An arginine projects from an exposed strand of the target, a bacterial WxL domain-containing protein, and forms a salt bridge with a glutamate of the starting minibinder. This 94-residue binder lays its second strand alongside the target's strand and rests its long second helix on the neighboring surface. All structures and binding changes here are computed predictions, with none measured in the lab.

Target sequence: MKKVLVGFLSLILVGQVSFAQPVSDMAVIPIGITIQNIMRLTITKGGNIEFVFKSADDIANGIGPSAAYVTTGTVVATQAWDLNMVTDAAQFDNEGGTATLPLTTVGYATNGTGPSTGTGVALTALSNTSAVIVNAGAVTNAGTFQIDWECGTGNAPVTVIPNTTAGGRYTLNVILSLGPDL

Starting binder: QRKHYKYQFELSPETEDVEEMLDDFFEEFIRELEEEEEENGGEPSDNIYEFEFLFGGMSEQEQQEFVDLFQERMAREMREYRERRKQRLRQRRQ

Folding the sequences together gives this model.
Amino acid sequence: MKKVLVGFLSLILVGQVSFAQPVSDMAVIPIGITIQNIMRLTITKGGNIEFVFKSADDIANGIGPSAAYVTTGTVVATQAWDLNMVTDAAQFDNEGGTATLPLTTVGYATNGTGPSTGTGVALTALSNTSAVIVNAGAVTNAGTFQIDWECGTGNAPVTVIPNTTAGGRYTLNVILSLGPDL
Amino acid sequence: QRKHYKYQFELSPETEDVEEMLDDFFEEFIRELEEEEEENGGEPSDNIYEFEFLFGGMSEQEQQEFVDLFQERMAREMREYRERRKQRLRQRRQ
């Protein structure tokens, strides 16, 4: 037995309810905010420090600290920061021979300057182990620091250069790095 | 006149093969130092090198681990560069 089309008349009435839905123009605009931690270290003065011993007085007294033996730099940091320093060798090497000088030949003191300065260190000797030289600097886009170098002075812990030291140029590199304050 | 070189490292927990990235960077960085030394009559150039780290989604400890790794690598590479330079100076002298 075939089913009758009475439901078809009901569908005609339902068909009138099949009018178009209202058009809705809606946009979802996802907004993301990404905050990166930024650490930038820049050397502005004294990226090469050369001590030239030219006289017996230089050997006897050493050289520095003075304005001629200063490294300065700037810091941009989006969180609290430490400035660290390490040498690339355990001693100074003579370029023309086998003689060496100990790391204690050179010393430094640091000062943070400006509004986000951190805490520097009093006179200490170079180290082949990473050392914090400016501690707990604050967030800044214009932080600054200064390193005051001296060589052969006898100001503890800095040692004098022995008067028997072989002539020539003794070198190493100092690596400065900026990191979070832990 | 001094040149300014800027290097930027963008790091996140998704960064893969940090050691390989550093190997590639230092190979290029040291090559550039050696080329500039040659152009400067065998003397190192007095240039300014700026390093910027961008840490995305990394803890302070993870950031410090990268900074320590970078510092260790830089110290090693600079020592090796100085040793090679010392050998070049010896070869120029009789």

Every swap is made in the binder. Each variant is built on, and compared with, the best design so far, called the incumbent.

## Positions 60 and 67

What happens with phenylalanine in place of Glu60 and tyrosine in place of Val67? In the second helix, Glu60 lies against the target's Pro180 and Leu182, and Val67 against its Gly179.

The pair is predicted to destabilize the complex severely, and no reliable binding arrangement emerges. Rings may be too bulky where the helix runs close to the target, though either swap could be responsible.

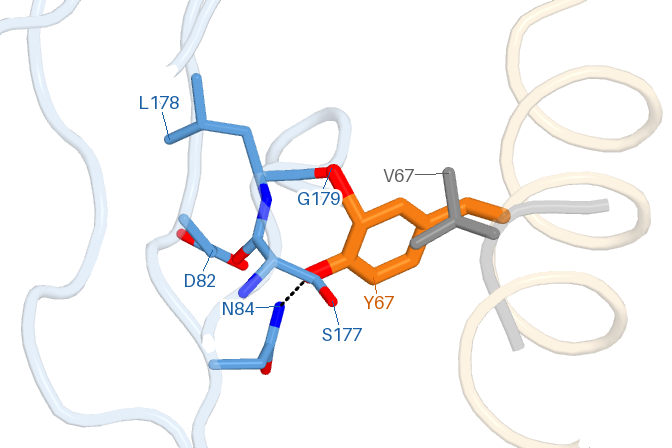
Tyrosine in place of Val67 near the target's Ser177, Leu178 and Gly179, with the old side chain gray, the new one orange and target residues blue. In every panel, a dashed line is a polar contact in that particular model; a bond that most other predictions lack is treated as absent in the text.

## Position 63

How does asparagine in place of Gln63 fare? This helix glutamine hydrogen-bonds to the target's Gln79 and touches its Pro180.

Predicted binding is far weaker, and the binder's placement becomes uncertain. Asparagine keeps the amide but is one carbon shorter, which suggests that reach matters here.

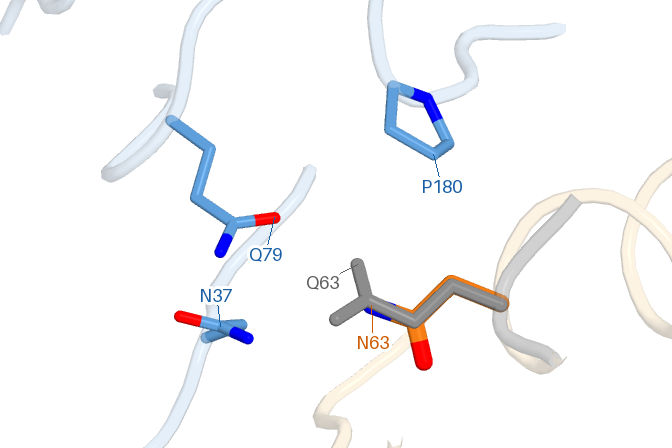
Asparagine in place of Gln63, with the target's Asn37, Gln79 and Pro180.

## Position 49

What follows from methionine in place of Tyr49, a second-strand residue with no steady target contact?

This variant is predicted to bind much more tightly and becomes the incumbent. Met49 forms a backbone hydrogen bond with the target's Ile43, as Phe51 now does with its Leu41. The binder's Arg2 and Asp46 also bond to the target backbone at Thr44 and Gly47, respectively. The benefit seems indirect: a slimmer, flexible side chain may let the strands pair along a greater length.

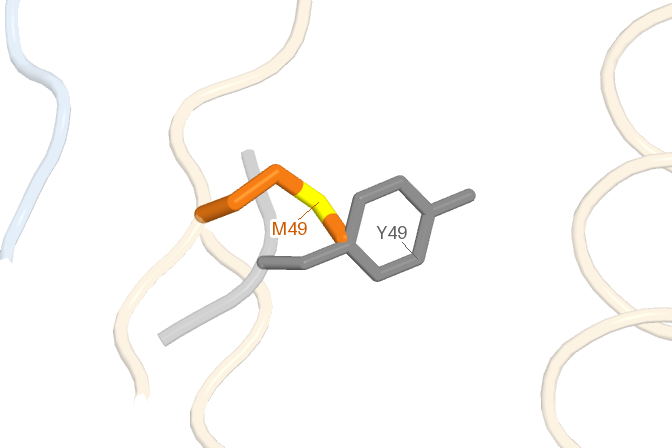
Methionine in place of Tyr49, with no target residue close enough to draw.

## Positions 12 and 43

What about methionine in place of Ser12 and aspartate in place of Glu43? Both are in loops; Ser12 has no regular partner, while Glu43 forms a salt bridge with the target's Arg169.

Predicted binding drops sharply. Met12 reaches the target's Phe8, but the salt bridge disappears, as do the binder's contacts from Asp46 to Gly47 and Phe55 to Met39. Aspartate may be too short for the bridge, although Met12 could also disturb the fit.

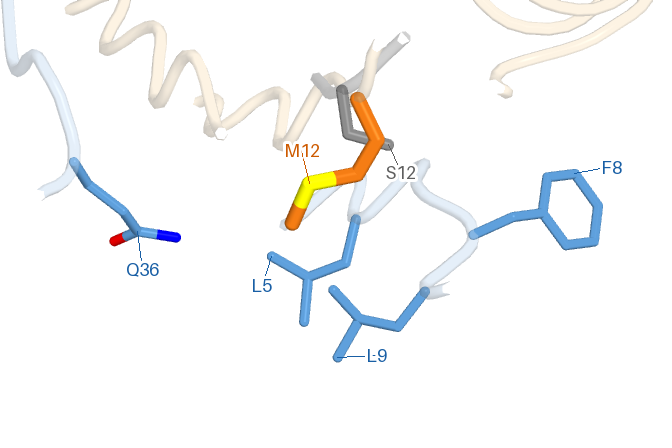
Methionine in place of Ser12, near the target's Leu5, Phe8, Leu9 and Gln36.

## Positions 50 and 63

What comes of tyrosine in place of Glu50 and arginine in place of Gln63? From the strand, Glu50 forms a salt bridge with the target's Arg40 and a hydrogen bond with its Thr42. Gln63 still meets the target's Gln79 and Pro180.

The variant is expected to be a far weaker binder, with no dependable docking position. Removing the acid beside Arg40 could be costly, as could a large charged group at 63; the two effects cannot be separated.

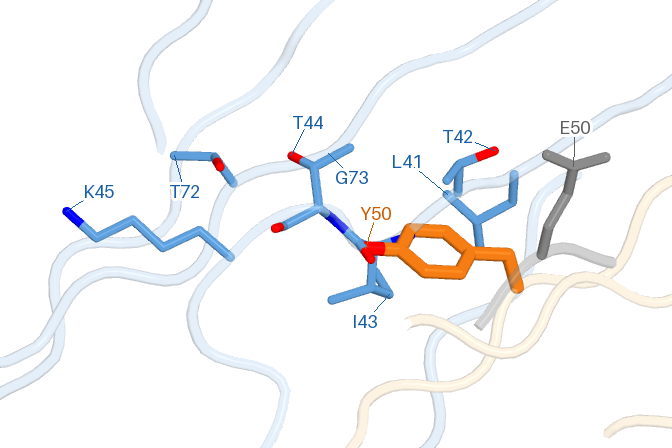
Tyrosine in place of Glu50, laid onto the earlier design's pose, near the target's Leu41, Thr42 and Ile43.

## Positions 10 and 15

What is the effect of isoleucine in place of Glu10 and valine in place of Thr15? Glu10, on the first strand, only grazes the target's Gln36, and the loop residue Thr15 has no lasting contact.

Predicted binding is essentially unchanged, so the incumbent stays. Ile10 also just brushes Gln36 and Valine at 15 finds no partner, suggesting that both positions are peripheral. The binder's Met78 loses touch with the target's Ile175 at no evident cost.

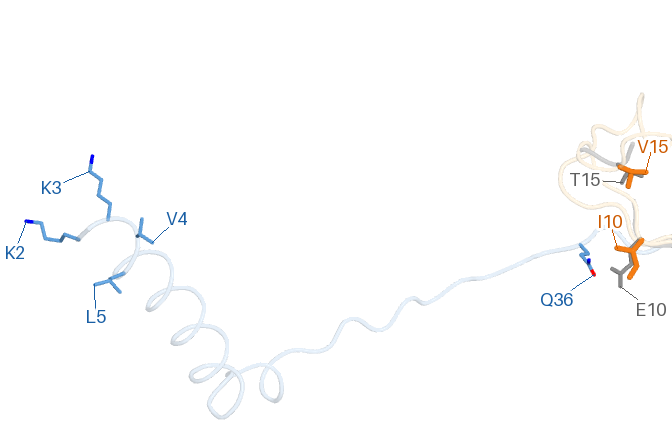
Isoleucine in place of Glu10 and valine in place of Thr15, with the target's Lys2, Lys3, Val4, Leu5 and Gln36.

## Position 46

How does the complex respond to serine in place of Asp46? This loop aspartate hydrogen-bonds to the target backbone at Gly47 and Asn48.

The swap is predicted to destabilize the complex. Ser46 makes no steady contact, and the binder's Arg2 loses its bond to the target's Thr44. A carboxylate accepts hydrogen bonds well from backbone NH groups, and a short hydroxyl probably cannot anchor the loop in the same way.

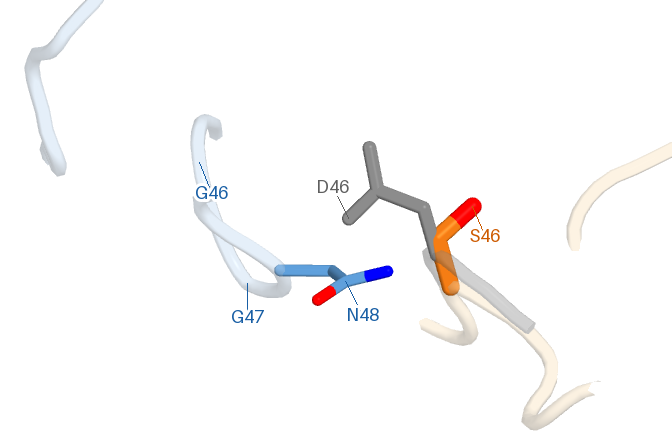
Serine in place of Asp46, beside the target's Gly46, Gly47 and Asn48.

## Positions 52 and 55

What happens with arginine in place of Glu52 and leucine in place of Phe55? On the second strand, Glu52 touches the target's Ile38 and forms a salt bridge with its Arg40. Phe55 pairs backbones with the target's Asn37 and rests on its Met39.

Predicted binding is greatly reduced, and the binder has no trustworthy pose. Repulsion between Arg52 and the target's Arg40 is a plausible cause, but losing the ring at 55 may contribute.

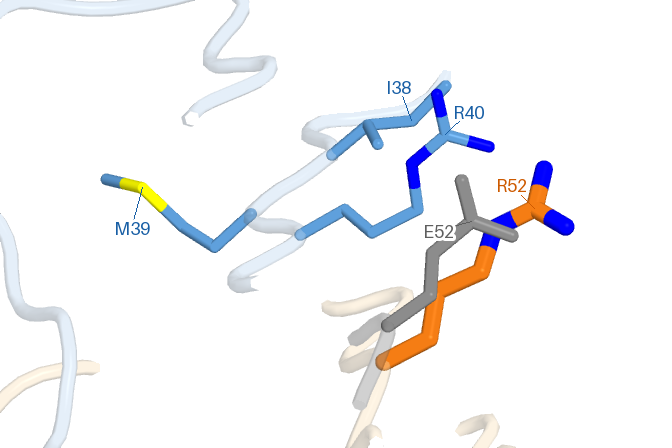
Arginine in place of Glu52, with the target's Ile38, Met39 and Arg40.

## Position 54

How does phenylalanine in place of Leu54 perform? This strand leucine nestles against the target's Gln36 and Ile38.

The variant is predicted to bind more weakly. Phe54 keeps only the Ile38 contact, the binder shifts, and its Phe55 and Met78 part from the target's Met39 and Ile175, respectively. The rigid ring apparently fits less well than a branched aliphatic chain.

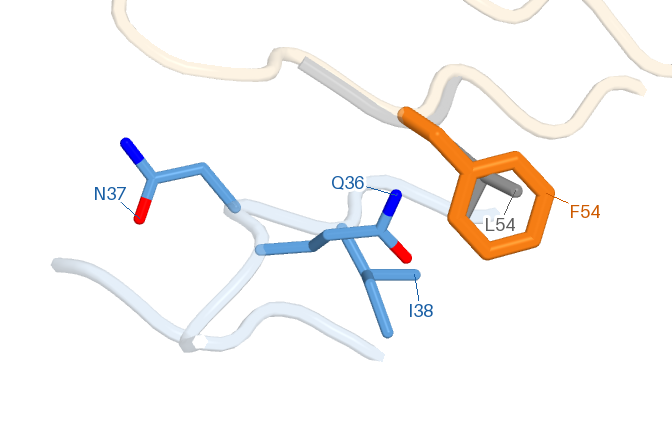
Phenylalanine in place of Leu54, beside the target's Gln36, Asn37 and Ile38.

## Positions 46 and 71

What follows from alanine in place of Asp46 and histidine in place of Gln71? Asp46 holds the target's Gly47–Asn48 loop, while Gln71, in the helix, touches the target's Val86 and hydrogen-bonds to its Ser130 and Ser177.

Predicted binding is much weaker, leaving the arrangement unresolved. Alanine cannot supply the side-chain bonds that serine also failed to keep. Histidine may additionally miss the target's serines, but its share is unknown.

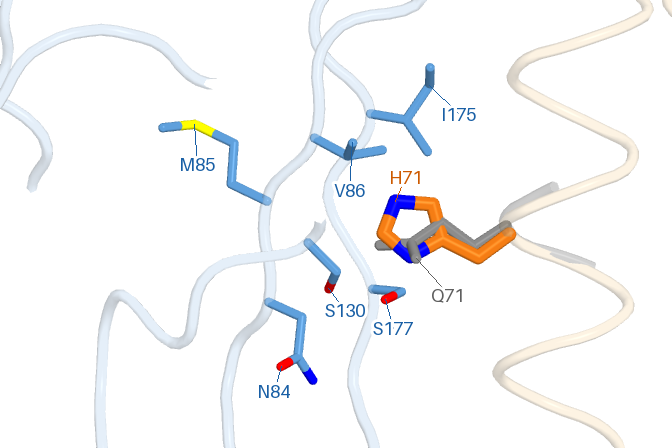
Histidine in place of Gln71, with the target's Val86, Ser130, Ile175 and Ser177.

## Positions 79 and 93

What about tyrosine in place of Arg79 and leucine in place of Arg93? Along the helix, Arg79 touches and hydrogen-bonds to the target's Asp88, while Arg93 merely skims its Glu95 and Gly96.

Together they leave predicted binding about the same, and neither is kept. Tyr79 retains a backbone bond to Asp88 and also touches the target's Ala89; Leu93 has no steady contact. The binder's Arg82 trades a salt bridge with the target's Asp93 for a bond to its Thr171 backbone, so gains and losses may cancel.

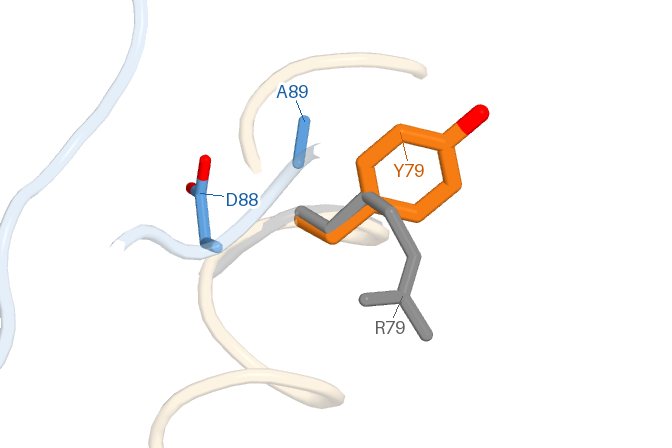
Tyrosine in place of Arg79, beside the target's Asp88 and Ala89.

## Positions 54 and 74

What comes of lysine in place of Leu54 and leucine in place of Met74? Leu54 contacts the target's Gln36 and Ile38, and Met74, in the helix, leans on its Ile175.

The pair is predicted to destabilize the complex greatly. Both new residues keep those partners, yet the binder loses the bonds from Arg2 to Thr44 and Met49 to Ile43, plus Phe55's contact with Met39. Either swap might strain the strand pairing, but the local contacts do not explain how.

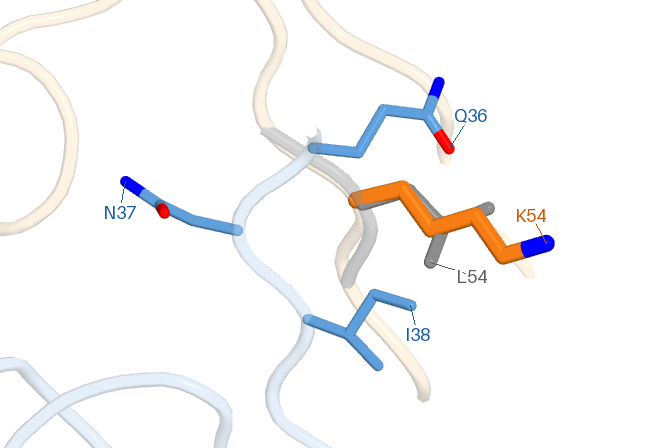
Lysine in place of Leu54, with the target's Gln36, Asn37 and Ile38.

## Position 86

What is the effect of arginine in place of Lys86, a helix residue lying against the target's Glu95?

Predicted binding hardly moves, and the incumbent remains. Arg86 touches the target's Asp93 and Glu95 and bonds to its backbone at Asn94 and Gly97. Either long, positive side chain seems to suit this acidic loop, and extra contacts need not bring an advantage.

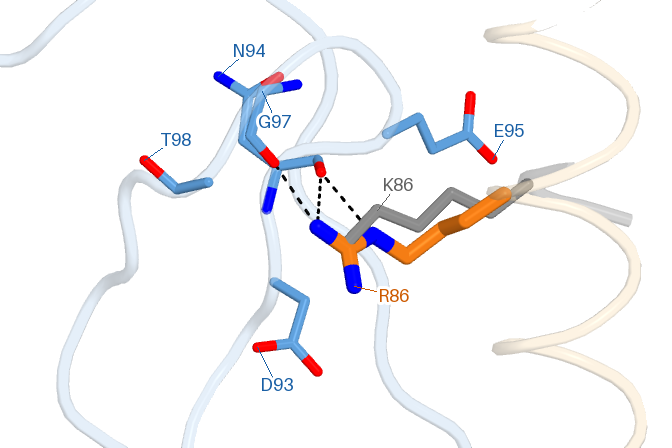
Arginine in place of Lys86, near the target's Asp93, Asn94, Glu95 and Gly97.

## Positions 55 and 63

How do tyrosine in place of Phe55 and methionine in place of Gln63 fare? Phe55 meets the target's Asn37 backbone and Met39, and Gln63 its Gln79 and Pro180.

Predicted binding is improved, and both swaps join Met49 in the new incumbent. Tyr55 keeps the old contacts and also presses against Asn37. Met63 gives up the Gln79 hydrogen bond and lies against Asn37 and Pro180. Elsewhere, the binder's Lys86 and Leu89 gain contacts, while its Leu54, Val67 and Met78 lose some.

Closer packing around Asn37 may explain the gain, though neither swap can be credited alone. Methionine is uncharged and about as long as glutamine, so reach may matter more at 63 than the amide.

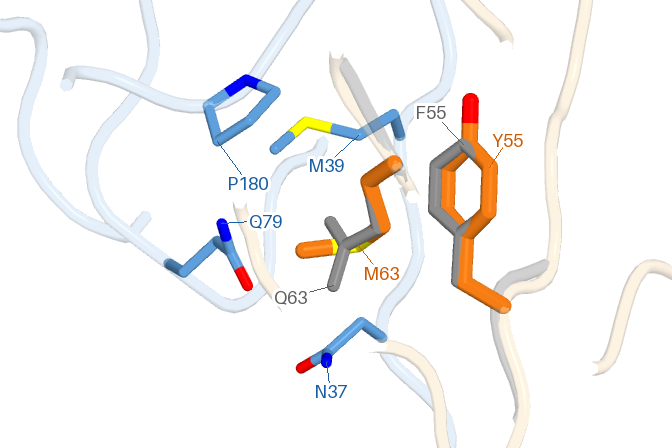
Tyrosine in place of Phe55 and methionine in place of Gln63, with the target's Asn37, Met39, Gln79 and Pro180.

## Positions 1 and 18

What happens with glycine in place of Gln1 and isoleucine in place of Val18? Neither the chain's first residue nor this first-helix valine steadily touches the target.

Predicted binding is effectively unchanged, and the swaps are set aside. The new residues also stay clear of the target, which probably explains the indifference.

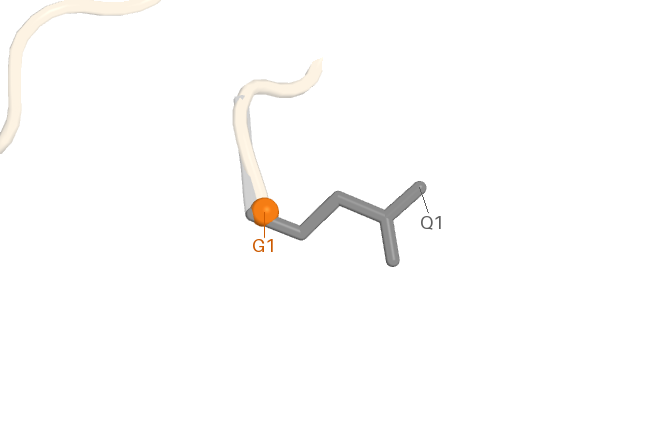
Glycine in place of Gln1, with no target residue near enough to draw.

## Position 44

What about leucine in place of Pro44, a loop residue resting on the target's Asn48?

The variant is expected to bind about as tightly as the incumbent, which stays. Leucine has the backbone NH that proline lacks, and its backbone now bonds to Asn48. The binder's Lys86 meanwhile loses a bond to the target's Asn94, possibly offsetting this.

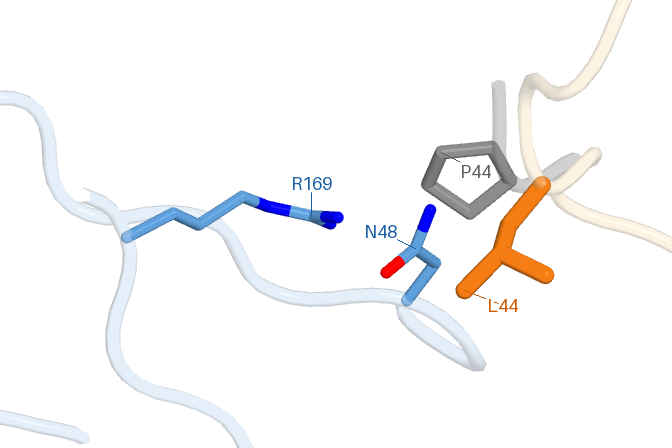
Leucine in place of Pro44, with the target's Asn48 and Arg169.

## What the target wants

The best design carries Met49, Tyr55 and Met63. It has a confidently modelled interface and is predicted to bind far more tightly than the start.

Final binder: QRKHYKYQFELSPETEDVEEMLDDFFEEFIRELEEEEEENGGEPSDNIMEFEFLYGGMSEQEMQEFVDLFQERMAREMREYRERRKQRLRQRRQ

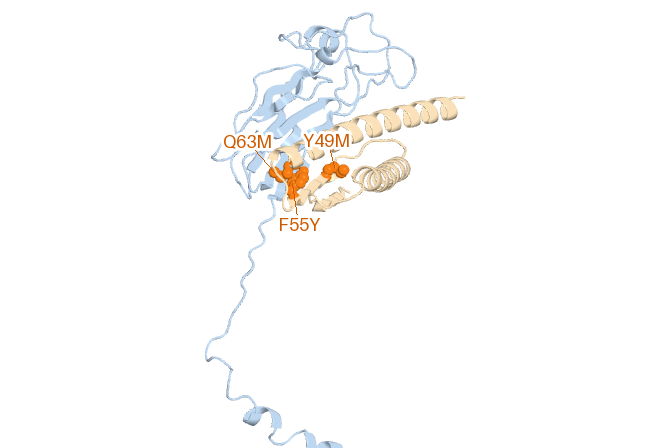
The final complex, with the target pale blue, the binder pale orange and the side chains that differ from the start as orange spheres.

The predictions favor extended backbone pairing of binder positions 49, 51, 53 and 55 with the target's Ile43, Leu41, Met39 and Asn37. They favor methionine over tyrosine at 49, leucine at 54, aspartate at 46 for the target's glycine loop, and Tyr55 together with Met63 around its Asn37. On evidence from paired swaps, they also favor keeping glutamate at 43, and at 50 and 52 beside the target's Arg40.

Along the helix, the best model uses Gln71 for the target's serines, Met74 for its Ile175, and the positive Arg82, Arg85 and Lys86 for its acidic loop. The predictions argue against shortening residue 63, serine at 46 and phenylalanine at 54. Less certainly, they discourage rings at 60, 67 and 71 and positive charge at 52, 54 and 63.